Editing a minibinder against the CRISPR protein Csm2

The target was the bacterial CRISPR system Cms protein Csm2.

Target sequence: MPRTDRANIQSVIAEIGNLQRMSELDIKKFAQEGGLADQVVQAIGTASLKPTQLRKVFHTLKGIQQKVKQQPDDPFDSTDLLKLMPTLAYAVGRELIPKEFYQLLREVFAPSRLQTNADFLRAFDFVEAILAYHKYRSRREEGQS

Starting binder sequence: SEGEEFLAQQRDIFEGERKEIIVLTKTDVKKARKKLEKLKLFLEAVEQFPGSAKFIKEANEQVKILDRAISLRESQ

The predicted pose of the binder on its target:
Amino acid sequence: MPRTDRANIQSVIAEIGNLQRMSELDIKKFAQEGGLADQVVQAIGTASLKPTQLRKVFHTLKGIQQKVKQQPDDPFDSTDLLKLMPTLAYAVGRELIPKEFYQLLREVFAPSRLQTNADFLRAFDFVEAILAYHKYRSRREEGQS
Amino acid sequence: SEGEEFLAQQRDIFEGERKEIIVLTKTDVKKARKKLEKLKLFLEAVEQFPGSAKFIKEANEQVKILDRAISLRESQ
Repeated sequence: MPRTDRANIQSVIAEIGNLQRMSELDIKKFAQEGGLADQVVQAIGTASLKPTQLRKVFHTLKGIQQKVKQQPDDPFDSTDLLKLMPTLAYAVGRELIPKEFYQLLREVFAPSRLQTNADFLRAFDFVEAILAYHKYRSRREEGQS
Repeated sequence: SEGEEFLAQQRDIFEGERKEIIVLTKTDVKKARKKLEKLKLFLEAVEQFPGSAKFIKEANEQVKILDRAISLRESQ
């Protein structure tokens, strides 16, 4: 019996860690149902990561995305992204977000993987997919009758 | 200026956590140890920010002091 068919955030973290650059991440690999983004949501569960925390992360990333989307080949300036990371680490310490989600974001946002704006834009697309699956699975839990 | 406000905010967070750990070292050393390990995670994240080197050096010296105080209580 294959034991790798369950969602496992450490498996997702490892797959990201094998990338040289985030632009190498295939959209088909993460965006579809059962793909990497959906696996993250299934592994951490919707109760352990509240929508307000995920929304704060997304708003910061969206602001960066809008600054850089017209210049994909330019070098990535990580200043605003680096300001986000201590906020997330602090939230882990306050048990507001799972440590494993923070560890995933550390891998996704590693400077070596974000050399150009295109790398960040792919990382943004991955986090956007995580948000989408988090909303989808949260709504199914709330809206089921 | 640019990064100075950000680093000042991180120093304030660090000082608040440090004071809590000092209290916990006397009242609940297991919680003190747990909070110290989480504070290290916070400092690793701040260390990635340009211009953090002086703050991180000072903070790590304080972490060593906390670690020794916690270890002493753990041995009692």

The structures and the effect of every sequence change came from computer predictions, not from measurements.

The first design made the binder edits Lys38Asn and Glu61Arg, and computed binding went up sharply. Lys38, on helix 2, had rested against the target's Gly93 and formed a salt bridge with its Glu95. Asn38 kept only the Gly93 contact. A short, neutral side chain may suit the exposed backbone around a glycine, but the contacts did not clearly explain the gain. Position 61, on helix 3, had no lasting target contact before or after, and neither edit was tested alone. Both were carried forward, making this design the incumbent, the best so far and the base for further edits.

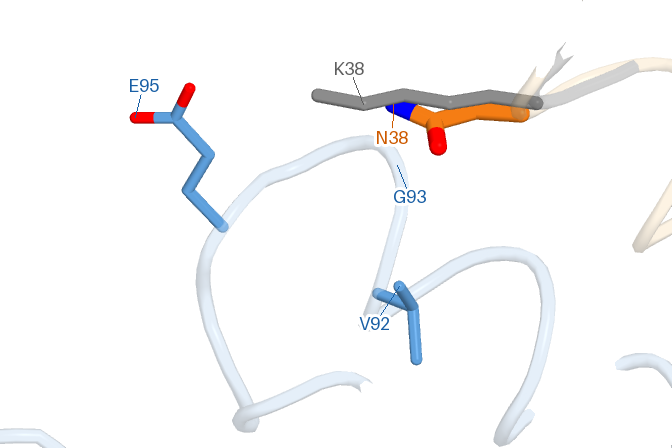
Lys38Asn with the target's Val92, Gly93 and Glu95, showing the old side chain in gray, the new one in orange and target residues in blue. Dashes in these pictures mark polar contacts in a single prediction; the text follows the consensus of the predictions, so the two can differ.

Phe6Leu, Glu20Ile, Leu41Asn and Ala45Leu together were predicted to be very harmful. In the incumbent, Phe6 lay against the target's Lys83 and Pro86, Glu20 paired with its Arg94, Leu41 met its Lys99 and Tyr102, and Ala45 sat on its Met85 and Pro86. The edited binder could not be placed reliably, so its contacts were unknown. Removing a charge partner while disturbing several nonpolar contacts was a plausible cause, and the edits were dropped.

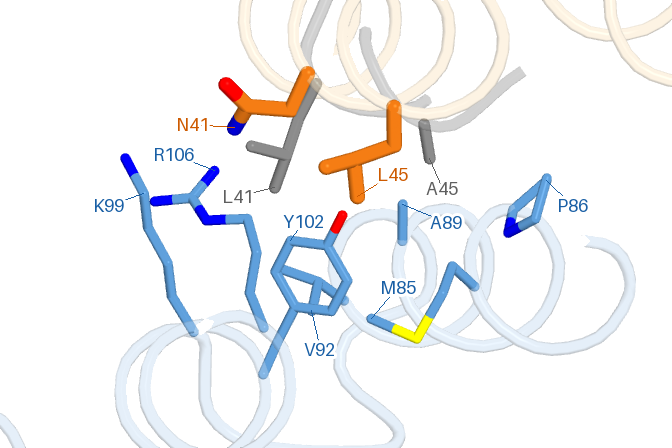
Ala45Leu and Leu41Asn, overlaid on the incumbent's pose, with the target's Met85, Pro86, Lys99 and Tyr102.

The design with Glu2Val, Glu17Pro, Asn38Asp and Phe42Leu was expected to be a much weaker binder. Val2 lost the salt bridge to the target's Lys83. Pro17 still touched the target's Tyr90 but gave up the hydrogen bond to it and the salt bridge to nearby Arg94, and proline may also have distorted helix 1. Leu42 reached the target's Pro86 but no longer its Tyr90. Asp38 stayed on the target's Gly93, whose backbone gained a hydrogen bond from binder Lys35, apparently too little to compensate.

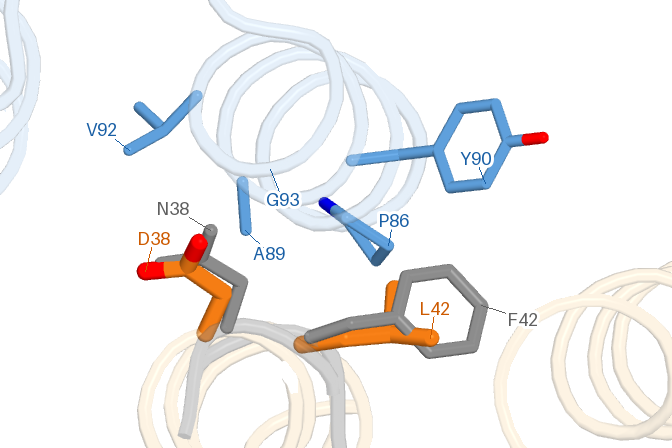
Phe42Leu and Asn38Asp beside the target's Pro86, Tyr90 and Gly93.

With Ile13Tyr and Phe42Trp, computed binding went down. Tyr13 leaned on the target's Tyr90 as isoleucine had, but Trp42 lost that ring and held only the target's Pro86. The binder's unedited Glu17 also lost its packing against Tyr90 and its salt bridge to the target's Arg94. The larger rings may have shifted the fit, outweighing any benefit of binder Lys35 no longer being near the similarly charged Arg94.

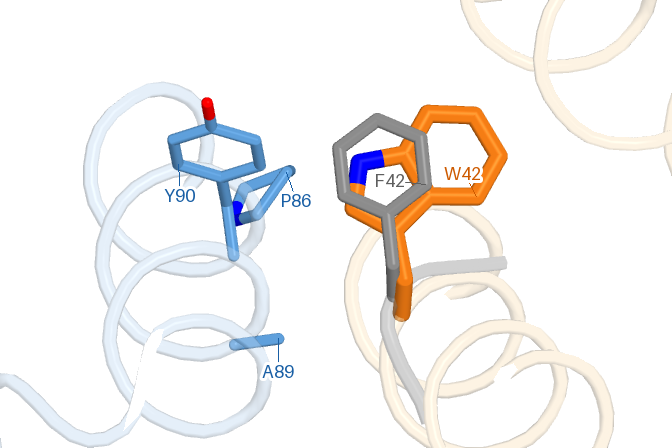
Phe42Trp with the target's Pro86, Ala89 and Tyr90.

The combination of Glu2Arg, Leu41Phe, Phe42Leu and Phe49Leu was predicted to be harmful. Reversing the charge at position 2 removed the salt bridge to the target's Lys83. Phe41 kept leucine's partners, Leu42 traded the target's Tyr90 for Ala89, and Leu49, in the loop after helix 2, moved from the target's Lys83 to Leu82. Binder Asn38 gained contact with the target's Val92, and Glu44 a hydrogen bond to its Tyr102, but the losses at Lys83 and Tyr90 probably mattered more.

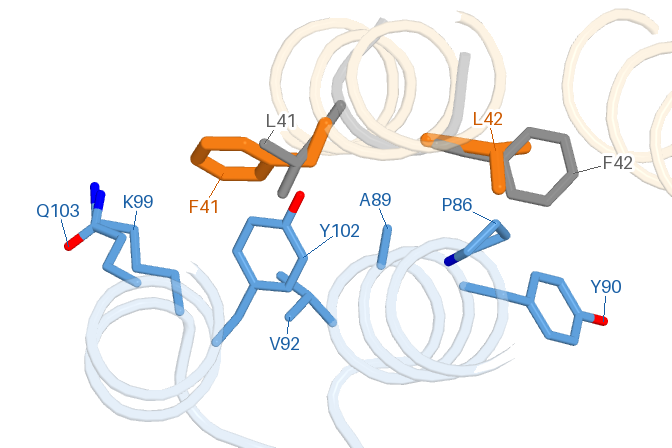
Leu41Phe and Phe42Leu among the target's Pro86, Ala89, Tyr90, Lys99 and Tyr102.

Ile13Val, Lys34Met, Ala45Val and Gln48Arg sent computed binding far down. No dependable complex emerged, leaving only the old contacts as clues. Ile13 had touched the target's Tyr90, Lys34 had paired with its Glu95, and Gln48 had grazed its Leu82. Methionine could not supply that charge pair, and valine, which branches close to the backbone and favors helices less than alanine, may have sat poorly at position 45.

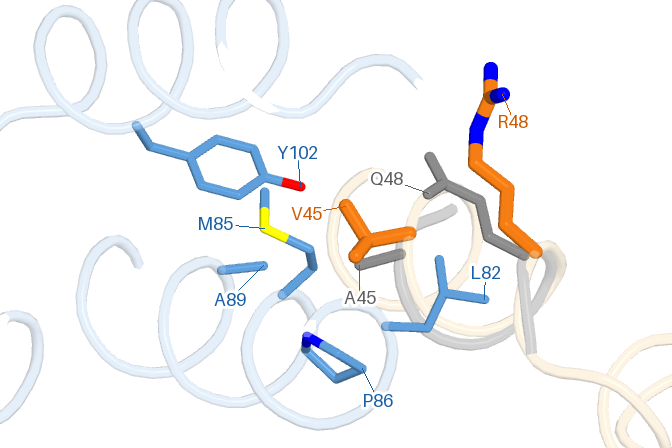
Ala45Val and Gln48Arg, superimposed on the incumbent's pose, with the target's Leu82, Met85 and Pro86.

Glu2Thr with Pro50Lys gave what was expected to be a weaker binder. Thr2 only brushed the target's Lys83, where glutamate had formed a salt bridge, and Lys50 lost proline's faint contact with the target's Leu82. This again suggested that an acid at position 2 was useful, although replacing a rigid proline could also have loosened the binder's loop.

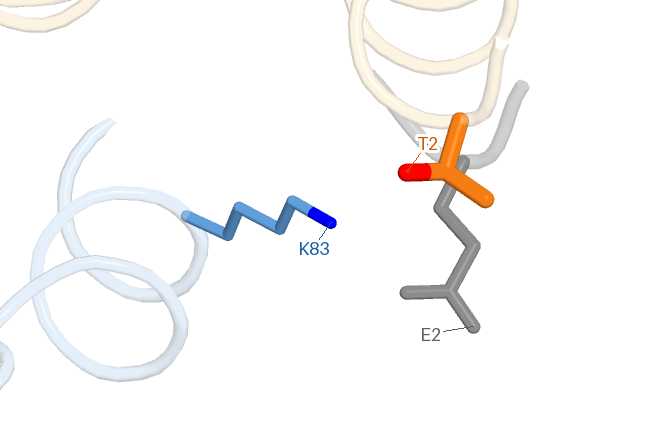
Glu2Thr and the target's Lys83.

For Phe6Met, Lys34Val, Ala45Met and Phe49Glu, computed binding fell steeply. The binder's Phe6 and Phe49 had both lain against the target's Lys83, with Phe6 also covering Pro86. Much of a lysine side chain is hydrocarbon, so a ring can suit it as a neighbor. The design removed both rings and the salt bridge to the target's Glu95 while altering position 45, but its placement was too uncertain to show which mattered.

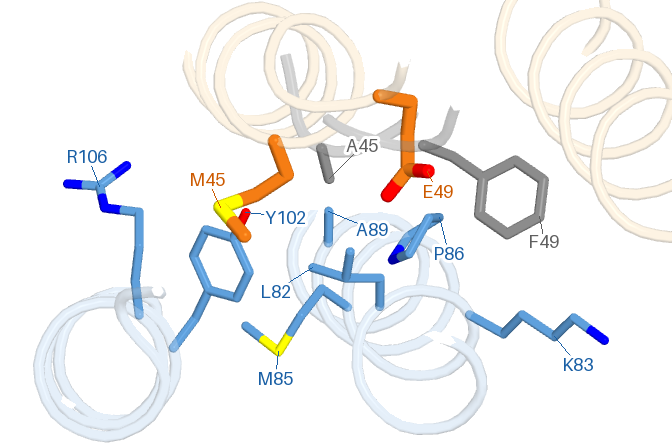
Ala45Met and Phe49Glu with the target's Lys83, Met85 and Pro86.

Gln10Leu, Lys34Gly, Phe42Trp and Phe49Ile were predicted to be strongly harmful as a set. Leu10 lost a light touch on the target's Pro86, and Gly34 lost the pairing with its Glu95, perhaps also making helix 2 more flexible. This time Trp42 kept both the target's Pro86 and Tyr90 and hydrogen bonded to the proline's backbone. Ile49 moved from the target's Lys83 onto Pro86, while binder Phe6 came off that proline. The new hydrogen bond seemingly could not offset the losses around it.

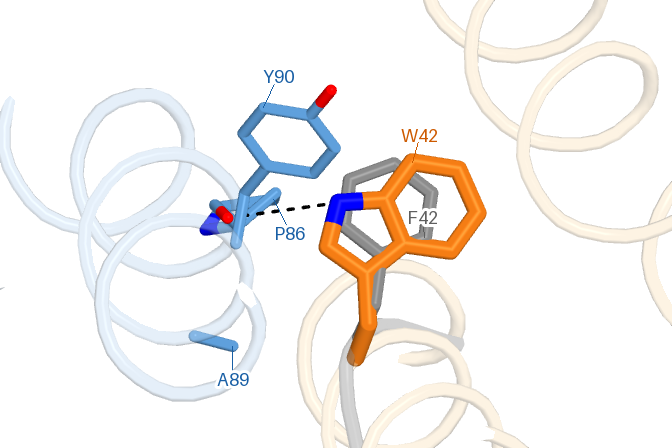
Phe42Trp alongside the target's Pro86, Ala89 and Tyr90.

The next design paired Gln10Lys with Lys35Leu, and computed binding went down. Lys10 made fuller contact with the target's Pro86 than glutamine had. Leu35 removed a positive charge from beside the target's Arg94 and just reached its Gly93. Both changes looked reasonable, so the contacts did not explain the result. The incumbent stayed as it was.

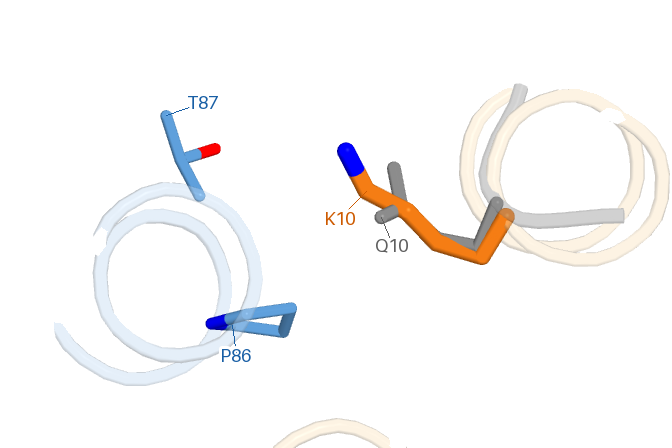
Gln10Lys with the target's Pro86 and Thr87.

A design carrying Glu2Arg, Glu17Phe, Gln48Glu and Phe49Glu was expected to bind far more weakly. Its position on the target was unresolved. Glu2 and Glu17 had formed salt bridges to the target's Lys83 and Arg94, and Glu17 had also hydrogen bonded to its Tyr90, roles their replacements could not fill. The new acids at 48 and 49 may also have been poor partners for the nonpolar parts of the target's Leu82 and Lys83.

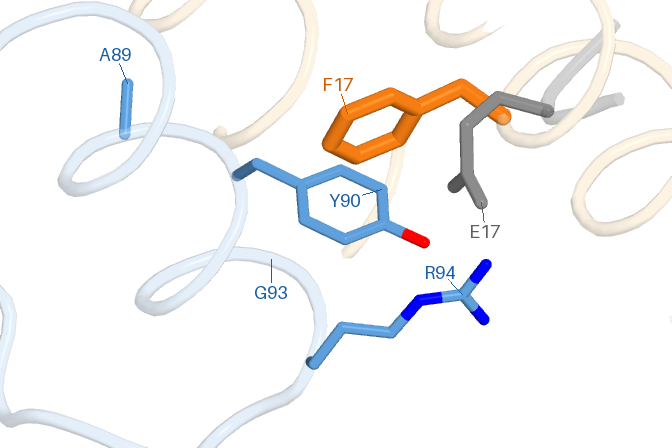
Glu17Phe with the target's Tyr90, Gly93 and Arg94.

Glu17Gln, Lys34Ala, Ala45Thr and Phe49Met brought a large drop in computed binding. The first two edits neutralized the binder's partners for the target's Arg94 and Glu95. The others changed side chains that had rested on the target's Met85, Pro86 and Lys83. Lost charge pairing may have contributed, but without a trustworthy bound structure the cause stayed open.

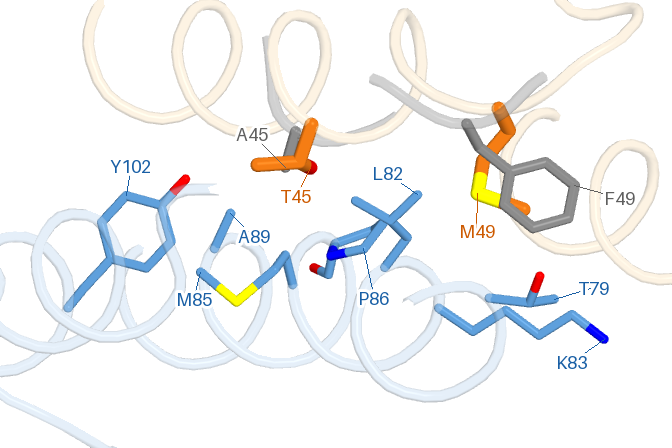
Ala45Thr and Phe49Met near the target's Leu82, Lys83, Met85 and Pro86.

Together, Asn38Leu, Phe42Tyr, Ala45Ser and Val46Leu were predicted to be very harmful. Leu38 and Leu46 stayed on the target's Gly93 and Pro86, respectively, while Ser45 kept its Met85 and exchanged Pro86 for Tyr102. Binder residues Tyr42, Ile13 and Glu17 all lost their packing against the target's Tyr90, and Phe6 left Pro86. Binder Gln48 now reached the target's Pro111, and Glu2 came near its similarly charged Asp80. Such widespread changes suggested that the whole binder had shifted.

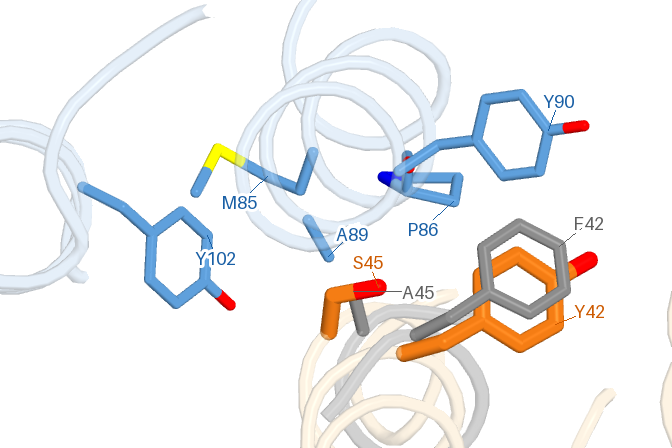
Ala45Ser and Phe42Tyr with the target's Met85, Pro86, Tyr90 and Tyr102.

After Glu44Ala and Ala45Ile, the design was expected to be a much weaker binder. It had no convincing bound arrangement. Glu44 had only skimmed the target's Arg106, whereas Ala45 had sat directly on its Met85 and Pro86. The branched isoleucine was therefore the likelier cause, though the two edits were not separated.

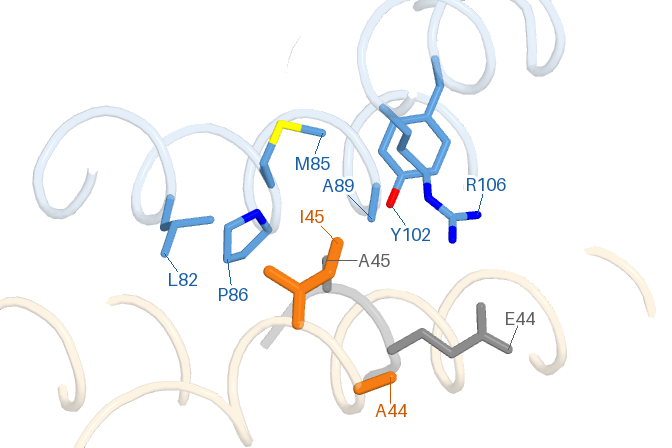
Ala45Ile and Glu44Ala with the target's Met85, Pro86, Tyr102 and Arg106.

With Asn38Asp, Phe42Tyr, Ala45Leu and Val46Arg, computed binding went down a long way. Binder positions 42, 45 and 46 had all touched the target's Pro86, and each now held a larger side chain. Crowding that nonpolar ring and bringing a charge beside it may have spoiled the fit, though the prediction gave no reliable view of these contacts or of Asp38.

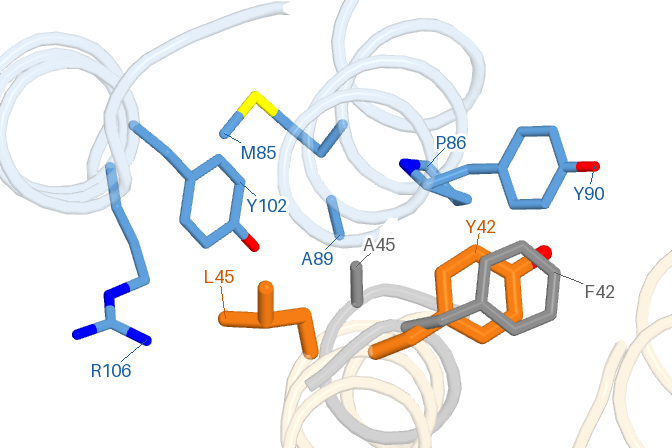
Ala45Leu and Phe42Tyr, laid over the incumbent's pose, with the target's Met85, Pro86 and Tyr90.

Phe6Met, Gln10Lys, Glu17Asn and Gln48Lys were jointly predicted to be highly harmful. The binder found no well-defined position. The two glutamines had made only glancing contacts, whereas Phe6 had covered the target's Lys83 and Pro86, and Glu17 had engaged its Tyr90 and Arg94. Losing the ring and the acid seemed the more probable explanation.

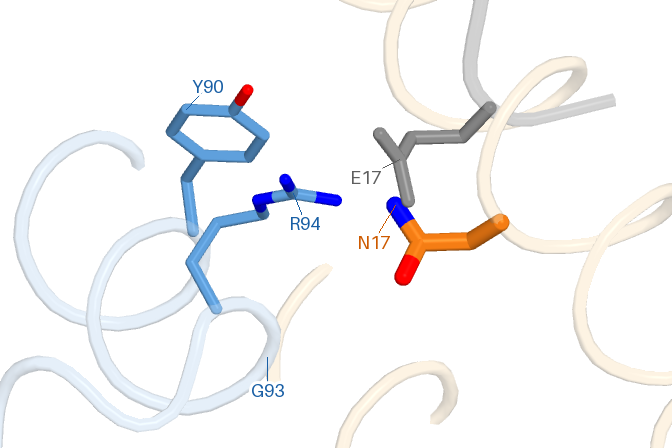
Glu17Asn beside the target's Tyr90, Gly93 and Arg94.

The combination of Glu5Arg, Glu15Ile, Ala45Glu and Gln48Lys was predicted to be helpful. Glu45 kept alanine's contacts with the target's Met85 and Pro86, and also lay against its Tyr102 and hydrogen bonded to it. Position 45 thus had room for a longer side chain, perhaps because glutamate offered a slim nonpolar stem and a tip suited to the tyrosine hydroxyl. Lys48 settled onto the target's Leu82, which glutamine had only grazed, and binder Asn38 gained a hydrogen bond to the backbone of the target's Ala89. Positions 5 and 15, on helix 1, had no consistent target contact before or after. No edit could be credited alone, and all four passed into the new incumbent.

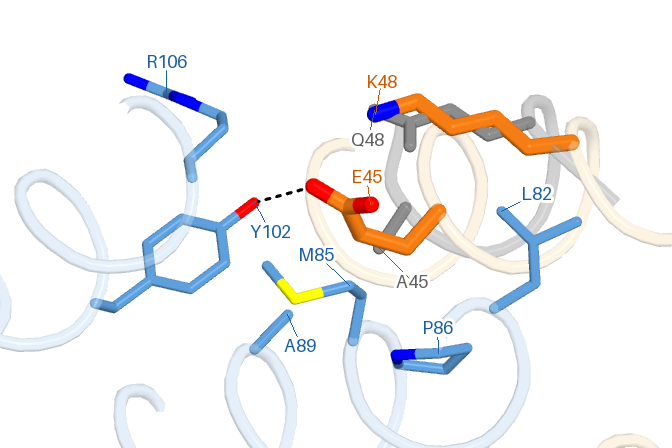
Ala45Glu and Gln48Lys with the target's Leu82, Met85, Pro86 and Tyr102.

Adding Glu2Ala and Asn38Arg to that incumbent lowered computed binding greatly. Alanine could not keep the salt bridge to the target's Lys83, and arginine may have been too long for the spot where Asn38 had met the target's Ala89 backbone and Gly93. The complex was too uncertain to confirm either idea, and the edits were not kept.

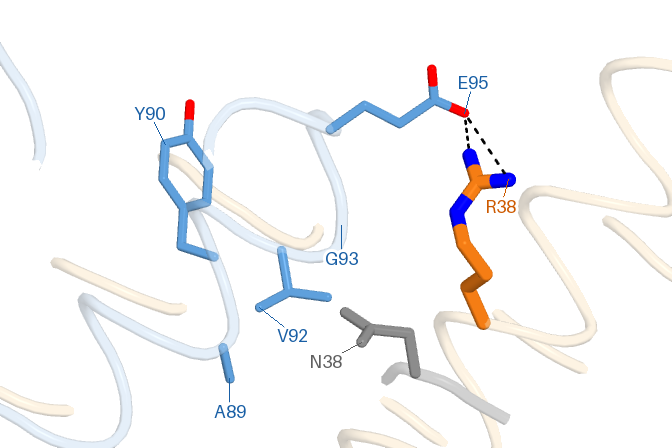
Asn38Arg with the target's Ala89, Val92, Gly93 and Glu95.

The design with Phe6Arg, Glu17Asp, Glu20Asp and Glu45Gly was expected to be a far weaker binder. No credible placement emerged. The aspartates kept their charge but may have been too short to pair with the target's Arg94. Arg6 put a positive charge where a ring had touched the target's Lys83, and Gly45 removed the side chain that had spanned its Met85, Pro86 and Tyr102. The incumbent held.

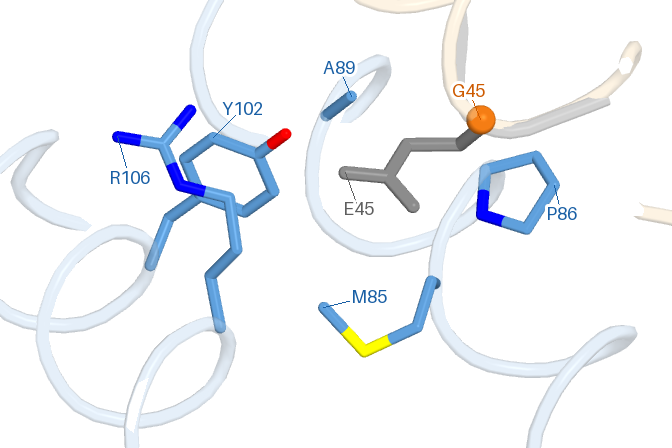
Glu45Gly, overlaid on the incumbent's pose, with the target's Met85, Pro86 and Tyr102.

The best design overall carried Glu5Arg, Glu15Ile, Lys38Asn, Ala45Glu, Gln48Lys and Glu61Arg. It was expected to be a much stronger binder than the start, and its interface was predicted with confidence.

Final binder sequence: SEGERFLAQQRDIFIGERKEIIVLTKTDVKKARKKLENLKLFLEEVEKFPGSAKFIKEANRQVKILDRAISLRESQ

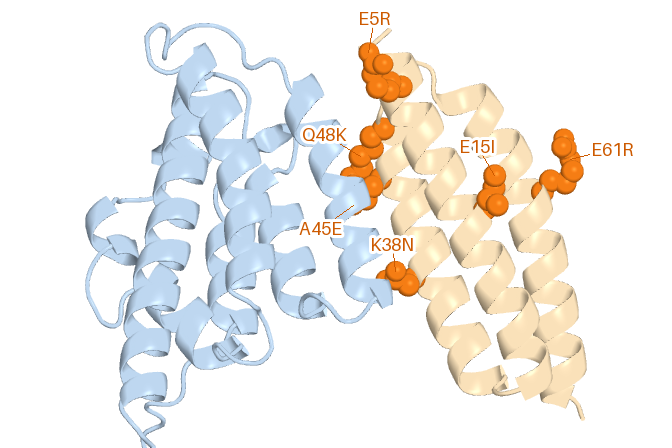
The whole final complex, with the target in pale blue, the binder in pale orange and side chains that differ from the start as orange spheres.

The predictions favored a binder that covered the target's Pro86 and Tyr90 with nonpolar side chains. Binder Phe42 bridged the two, supported by Phe6 and Val46 on the proline and Ile13 on the tyrosine, while Phe6 and Phe49 lay against the target's Lys83. Around that patch, they favored glutamates facing the target's positive charges, with Glu2 at Lys83 and both Glu17 and Glu20 at Arg94. Along helix 2, they favored a short, neutral asparagine at 38 for the target's Ala89 backbone and Gly93, a glutamate at 45 reaching its Tyr102, and a lysine at 48 lying on its Leu82.

The predictions disfavored designs that removed or shortened those acids, replaced the phenylalanines at 6, 42 or 49, or put a larger, purely nonpolar side chain at 45. Even other aromatic rings at 42 appeared only in designs with lower computed binding. Because the edits always came in groups, these were patterns across designs, and the contribution of any single position remained an inference.